The starting design is a 94-residue minibinder that lies along the strands of its target, the ethanolamine operon transcriptional regulator of Enterobacterales.

Target sequence: MVNLRKFYSMIFRFFREYTGLALRQSCLVWPNSFWFGIPATRGEQGFIGSQCLGSAEIATRPGGTEFELSTPDDYTILGVVLSEDVITRQANFLHNPDRVLHMLRSQSALEVKEQHKAALWGFVQQALATFCENPENLHQPAVRKVLGIIC

Starting binder sequence: MIDISKYAPYKTMVEDLKKKPSRKYFERFDFEKGEPSITLLIIGDGKVKALNDKGAEKLSEKDYKEALKEIEKVKNEEEREIAKKLLEKIKKSN

Predicted starting complex, target first:
Amino acid sequence: MVNLRKFYSMIFRFFREYTGLALRQSCLVWPNSFWFGIPATRGEQGFIGSQCLGSAEIATRPGGTEFELSTPDDYTILGVVLSEDVITRQANFLHNPDRVLHMLRSQSALEVKEQHKAALWGFVQQALATFCENPENLHQPAVRKVLGIIC
Amino acid sequence: MIDISKYAPYKTMVEDLKKKPSRKYFERFDFEKGEPSITLLIIGDGKVKALNDKGAEKLSEKDYKEALKEIEKVKNEEEREIAKKLLEKIKKSN
């Protein structure tokens, strides 16, 4: 009974992180999920480990794998965590779920068109701003935007 | 190095890369399906302040004023205003 509520609460999460002064974080995202980092397009760049996150990129790391996030002064990054199950269900409509999961497990950064990055940024920002109203289906549009970047 | 794993939605160790005790950090976390909650996390000057809208206790006036004081130290105007709105949302939920 207790574990059932935790299972449902791990379907998705949204974050906004601001760093006023340069910071290094050691991160470990929940198993059976994927983290996506959407950095702001202005200012200095952040790093996943030694890999720079360019203005045309979104960071990704599989859950259960430790990673390092290094941020410069005055840095904002939005975060999304989506369960593997949610991603797999949506990827089935594209008839290539194995390709999607392989890419997400093998890369730390996804190259993204500016329009797609801006759409994902705006969606997450709006979701955080309106959290109290109707949060329960936000994972579907989030996954669709992520899959649009990949595919 | 600051261990924020108790307050963050995922395990996070924080290292101040400039190692100055007067540095200000400001972080906000997260919404969850199933058990939706809003958390404001403020890290700076060797201190961690975490405020949550689903806490067992009402947000005390002392905690509210202390959080607002820390938010006013954020130099980025846009981020300061977003944090203020989040603090007000947490206060209204209590």

The binder's first strand pairs with the backbone of target Arg24, Ser26 and Leu28. Binder Tyr10 rests against target Phe15, Cys27, Val29 and Trp30, while the binder's second strand and second helix both reach target Tyr18. None of these binders has been made or tested; all structures and outcomes are computed. Each variant carries two swaps in the binder and is compared with the incumbent, the best design so far.

## Variant 1

Glu27Ile replaces a second-strand residue that grazes target Arg16 and Tyr18, and Glu35Asp shortens one with no lasting contact. The variant is predicted to underperform the incumbent by a wide margin. It cannot be placed on the target with confidence, so contacts offer no explanation.

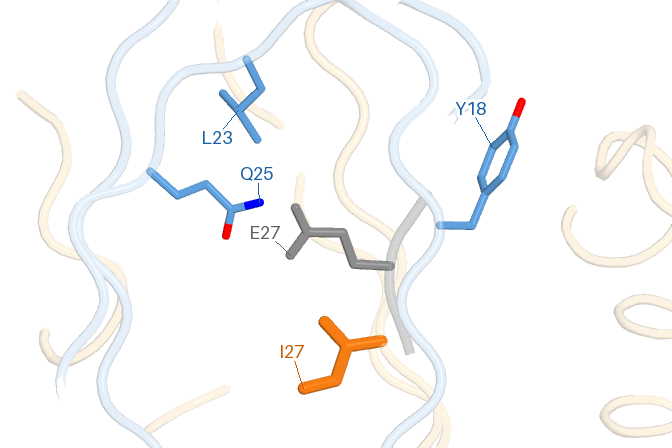
Glu27Ile, with the old side chain in gray, the new one in orange, and target Tyr18, Leu23 and Gln25 in blue. The close-ups each come from a single predicted structure, whose polar contacts are dashed; the text follows the consensus of the predictions, so the two can differ.

## Variant 2

Phe26Leu removes a second-strand ring from target Tyr18, and Lys33Asn alters a loop residue that brushes target Ser9. Predicted affinity stands about level with that of the incumbent, which is retained. The binder shifts and Leu26 meets target Phe15 and Glu17; contacts gained and lost elsewhere may cancel.

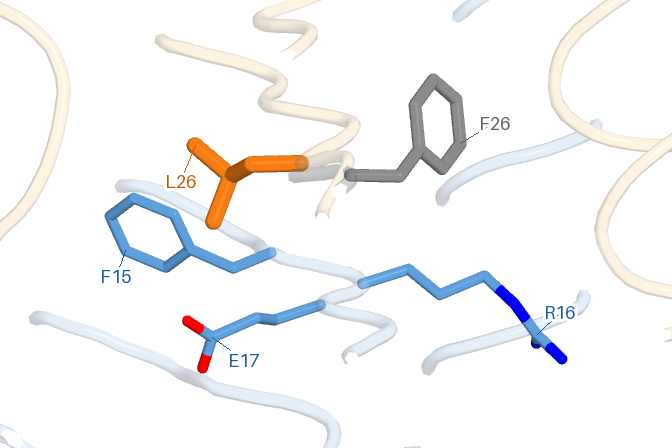
Phe26Leu beside target Phe15, Arg16 and Glu17, with the old binder overlaid on the new pose.

## Variant 3

Lys20Gly removes a loop side chain with no steady partner. Glu79Trp replaces a second-helix residue that forms a salt bridge with target Arg16 and touches target Tyr18 and Thr76. For modelled binding, the pair is beneficial, and both swaps are carried forward. Trp79 lies against target Arg16, Glu17 and Tyr18 and still hydrogen-bonds to Thr76, while Gly20 skims target Leu21. The broad indole may more than repay the lost salt bridge, though glycine's flexibility could also contribute.

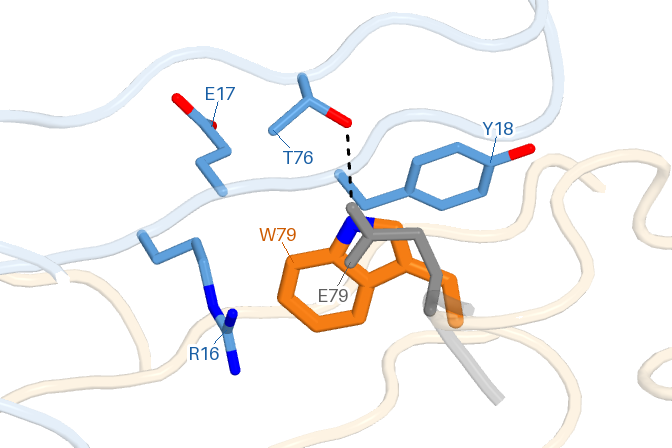
Glu79Trp with target Arg16, Glu17, Tyr18 and Thr76.

## Variant 4

Glu32Gln and Lys75Leu neutralize two loop residues, the first lightly touching target Phe7 and the second target Tyr18 and Asp74. The binder bearing them is predicted to fall far short of the incumbent. Gln32 settles against target Met10, and binder Asn76 leaves target Tyr18. These modest changes do not explain so large a drop.

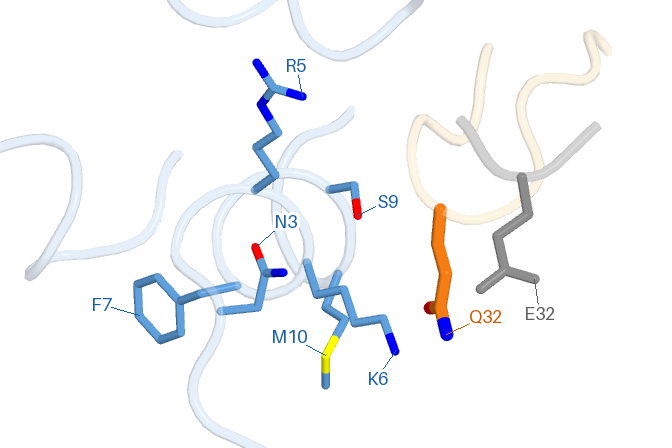
Glu32Gln near target Phe7, Ser9 and Met10.

## Variant 5

Leu17Trp enlarges a loop residue lying against target Ala22, Leu23 and Arg24, and Trp79Ile removes the indole from target Arg16, Glu17, Tyr18 and Thr76. Computed affinity stands below that of the incumbent. Trp17 keeps only target Ala22, without the former backbone hydrogen bond, and Ile79 only target Tyr18. Either loss could be responsible.

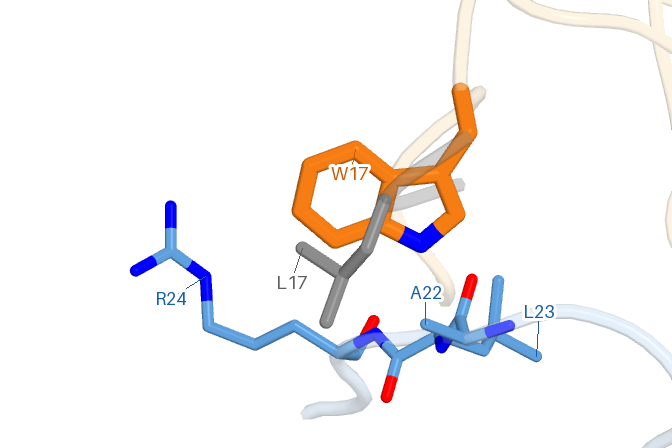
Leu17Trp with target Ala22, Leu23 and Arg24, the old binder superimposed on the new pose.

## Variant 6

Gly20Leu adds a side chain near target Leu21, and Arg28Phe removes a second-strand positive charge close to target Arg13. As far as predicted binding goes, the pair is strongly detrimental. Phe28 contacts target Arg13 and Phe15, but the binder shifts and loses a backbone bond to target Ser26. Either new side chain may fit the original pose poorly.

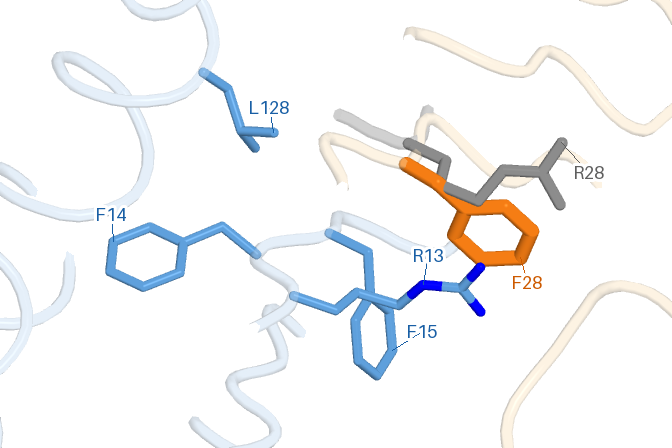
Arg28Phe with target Arg13, Phe14, Phe15 and Leu128.

## Variant 7

Tyr10Leu removes a ring nestled among target Phe15, Cys27, Leu28, Val29, Trp30 and Trp35. Asp16Phe changes a first-strand residue grazing target Ala22 and Leu23. The variant is expected to underperform the incumbent. Leu10 reaches only target Cys27, Trp35 and Phe67 and cannot make tyrosine's hydrogen bond to Trp35, which probably outweighs Phe16's new packing against target Leu23.

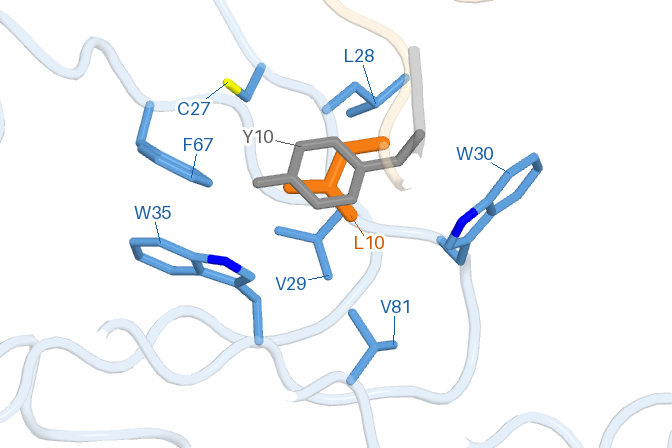
Tyr10Leu among target Cys27, Val29, Trp30, Trp35 and Phe67.

## Variant 8

Glu27Phe and Phe29Asp alter second-strand residues paired with the backbone of target Arg16 and Phe14, respectively. The glutamate also forms a salt bridge with that arginine, and the ring touches target Leu138. Modelled affinity stands roughly level with that of the incumbent, which stays. Both new residues make only glancing contact, leaving the tolerance unexplained.

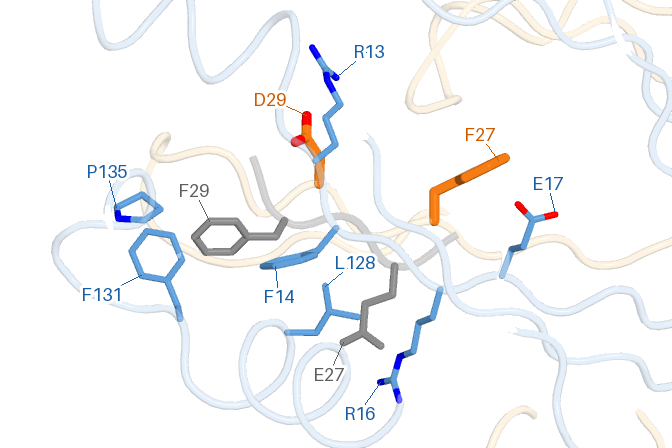
Phe29Asp and Glu27Phe with target Phe14, Arg16, Glu17 and Leu128.

## Variant 9

Glu27Phe again removes the salt bridge to target Arg16, now alongside Phe31Ile, in a loop touching target Phe12, Pro135 and Glu136. For computed binding, the combination is detrimental. Phe27 pairs with target Tyr18 instead, and Ile31 contacts target Phe14, Leu128, Phe131 and Pro135. Variant 8 tolerates Phe27, which points tentatively to Ile31.

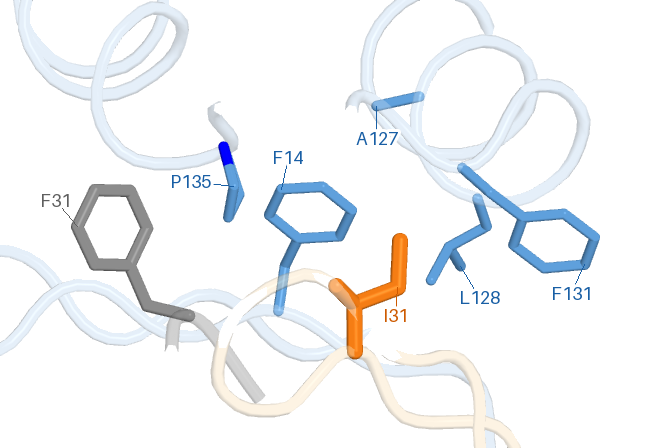
Phe31Ile with target Phe14, Leu128, Phe131 and Pro135, the old binder overlaid on the new pose.

## Variant 10

Val14Gln puts a polar group on a first-strand residue lying against target Gln25, and Glu32Tyr replaces the acid near target Phe7. The binder bearing both is predicted to underperform the incumbent severely. Tyr32 meets target Ile11, Gln14 makes little contact, and binder Lys11 pairs with target Ser26 in a shifted pose. Valine favors strands, so its loss may let the pairing slip.

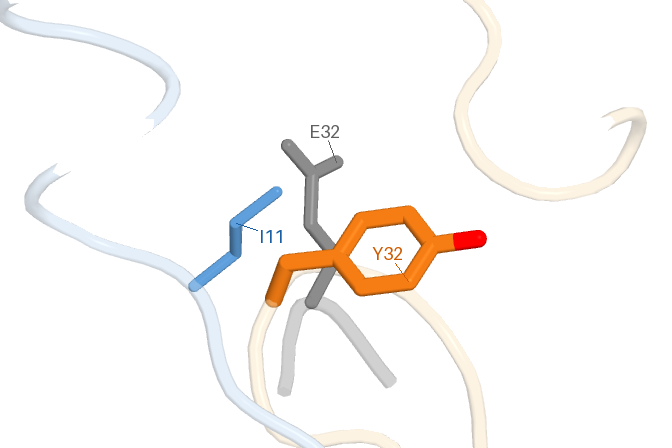
Glu32Tyr beside target Ile11, with the old binder superimposed on the new pose.

## Variant 11

Arg23Ile and Arg28Ser replace two second-strand arginines, one backbone-bonded to target Gly20 and the other close to target Arg13. Predicted affinity stands above that of the incumbent, and both swaps are carried forward. Ile23 keeps the backbone bond and adds packing against target Tyr18, while Ser28 touches target Phe15. Serine may relieve charge repulsion without the bulk of the phenylalanine in variant 6, but neither swap is tested alone.

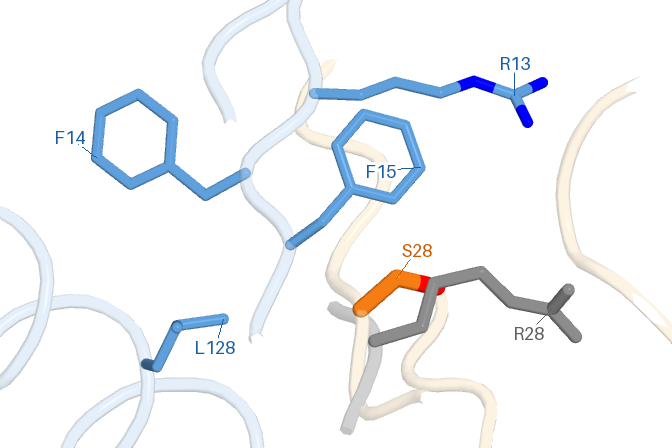
Arg28Ser with target Arg13, Phe14, Phe15 and Leu128.

## Variant 12

Val14Glu charges a residue now resting on target Leu23 and Gln25, and Tyr25Ile alters the second-strand partner of target Tyr18. In terms of modelled binding, the pair is highly detrimental. Ile25 preserves the packing and backbone bond, whereas Glu14 merely grazes target Arg24, and binder Lys11 loses its bond to target Leu28. Loss of the valine is the likelier cause.

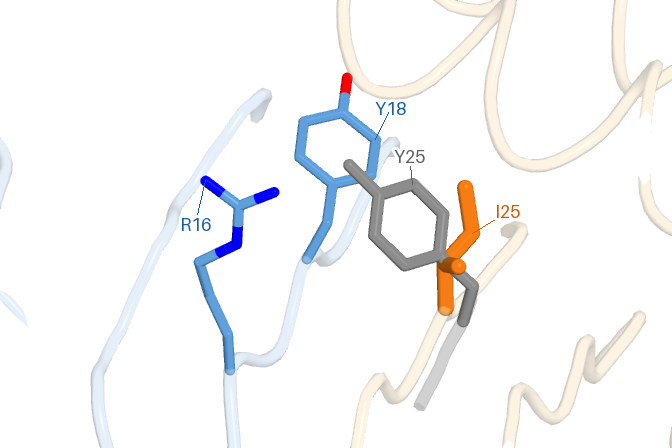
Tyr25Ile with target Arg16 and Tyr18.

## Variant 13

Phe26Lys replaces a ring lying on target Glu17, and Val74Met lengthens a loop residue touching target Tyr18. The variant is predicted to underperform the incumbent. Lys26 gains a salt bridge to target Glu17 and Met74 keeps its partner, but binder Pro9 and Tyr10 come off target Phe15. That lost packing may cost more than the charge pair returns.

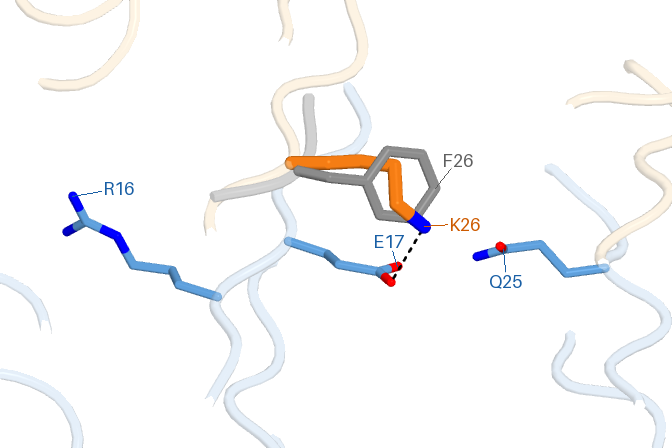
Phe26Lys with target Arg16, Glu17 and Gln25.

## Variant 14

Met13Lys changes a residue backbone-bonded to target Ser26, and Asp16Phe one that skims target Ala22 and Leu23. Computed affinity stands about level with that of the incumbent, so neither is kept. Lys13 retains the bond, probably because it needs no particular side chain. Phe16 contacts target Leu21 and Leu23 without evident net gain.

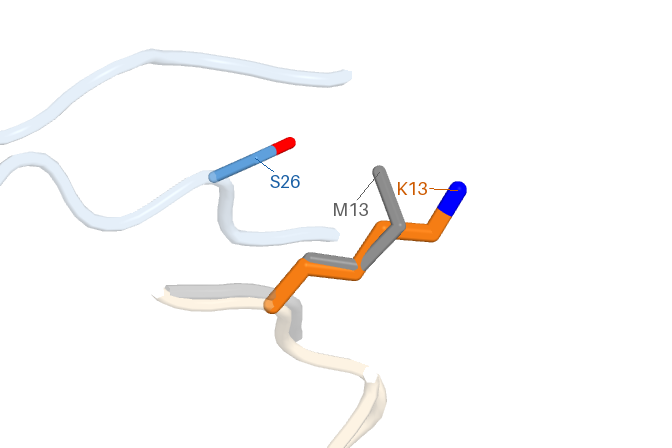
Met13Lys beside target Ser26.

## Variant 15

Glu15Trp removes a first-strand salt bridge to target Arg24, and Lys75Leu changes a residue brushing target Asp74. For predicted binding, the swaps are detrimental. Trp15 keeps its backbone bond and lies against target Arg24 and Glu68, while Leu75 has no stable partner. Packing seems a poor substitute for the charge pair.

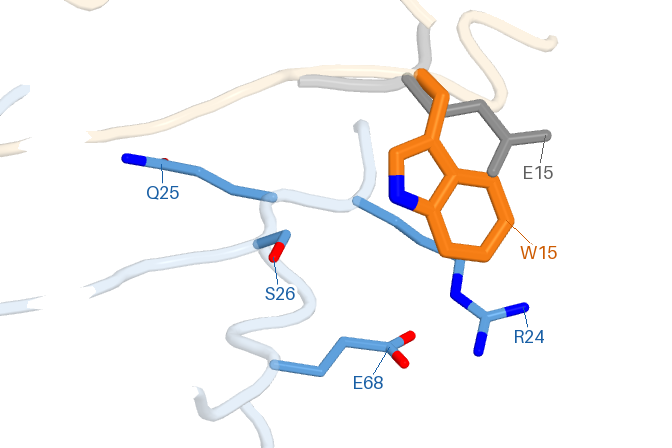
Glu15Trp with target Arg24, Gln25, Ser26 and Glu68.

## Variant 16

Glu15Ile removes the same salt bridge, and Asn76Lys alters a loop residue grazing target Asp74. The binder bearing them is expected to trail the incumbent by a large margin. Ile15 spreads over target Arg24, Gln25, Ser26 and Glu68, and Lys76 contacts target Asp74. The missing acid is again a plausible cause, though Lys76 may add to the loss.

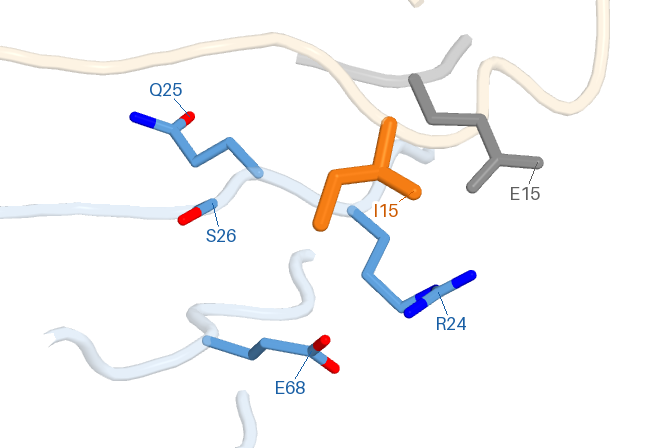
Glu15Ile with target Arg24, Gln25, Ser26 and Glu68.

## Variant 17

Thr12Asn replaces a first-strand residue hydrogen-bonded to target Gln25 and Ser26. Phe29Pro replaces one that pairs with target Phe14 and touches target Phe131, Cys132, Pro135 and Leu138. Modelled affinity stands below that of the incumbent. Asn12 loses the hydrogen bonds, and Pro29 only rests against target Phe14. Since variant 8 tolerates aspartate here, proline's constrained backbone or the loss of threonine may matter more than the missing ring.

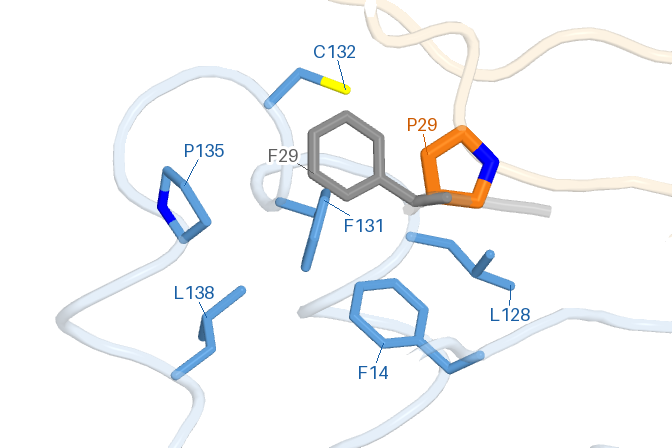
Phe29Pro with target Phe14, Phe131, Cys132, Pro135 and Leu138.

## The final design

The best design is variant 11, which carries Lys20Gly, Arg23Ile, Arg28Ser and Glu79Trp and is predicted to bind far better than the start.

Final binder sequence: MIDISKYAPYKTMVEDLKKGPSIKYFESFDFEKGEPSITLLIIGDGKVKALNDKGAEKLSEKDYKEALKEIEKVKNEEWREIAKKLLEKIKKSN

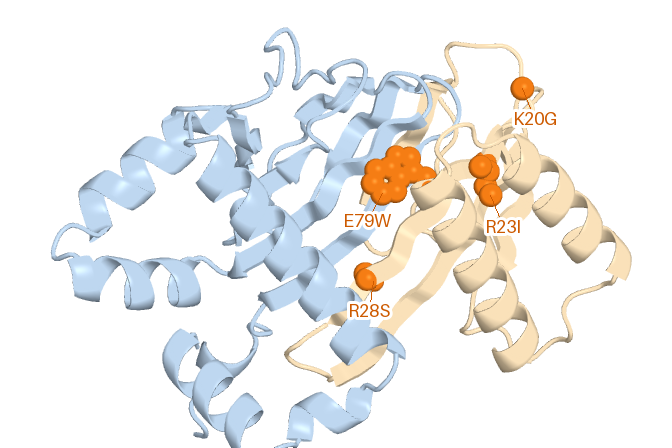
The final complex, with the target in pale blue, the binder in pale orange and side chains that differ from the start as orange spheres.

## What the target wants

The predictions favor a binder whose first strand pairs with target Arg24 to Leu28 and whose second pairs with target Phe14 to Gly20. Because swaps come in pairs, individual preferences are inferred. In and beside the first strand, they are an aromatic Tyr10 for the target's hydrophobic patch, a hydrogen-bonding Thr12, nonpolar Val14 and Leu17, and an acidic Glu15 facing target Arg24. Elsewhere, the favored binder has Ile23 and a broad Trp79 against target Tyr18, a flexible Gly20, a nonpolar residue at 26, an aromatic Phe31, and a small, neutral Ser28 near target Arg13.

The predictions disfavor polar residues at binder position 14, hydrophobic replacements at 15, lysine at 26, a bulky ring at 28 and proline at 29. Both variants that replace binder Glu32 also fare much worse, for unclear reasons. In general, added packing appears worthwhile when it leaves the strand pairing and the salt bridge to target Arg24 intact.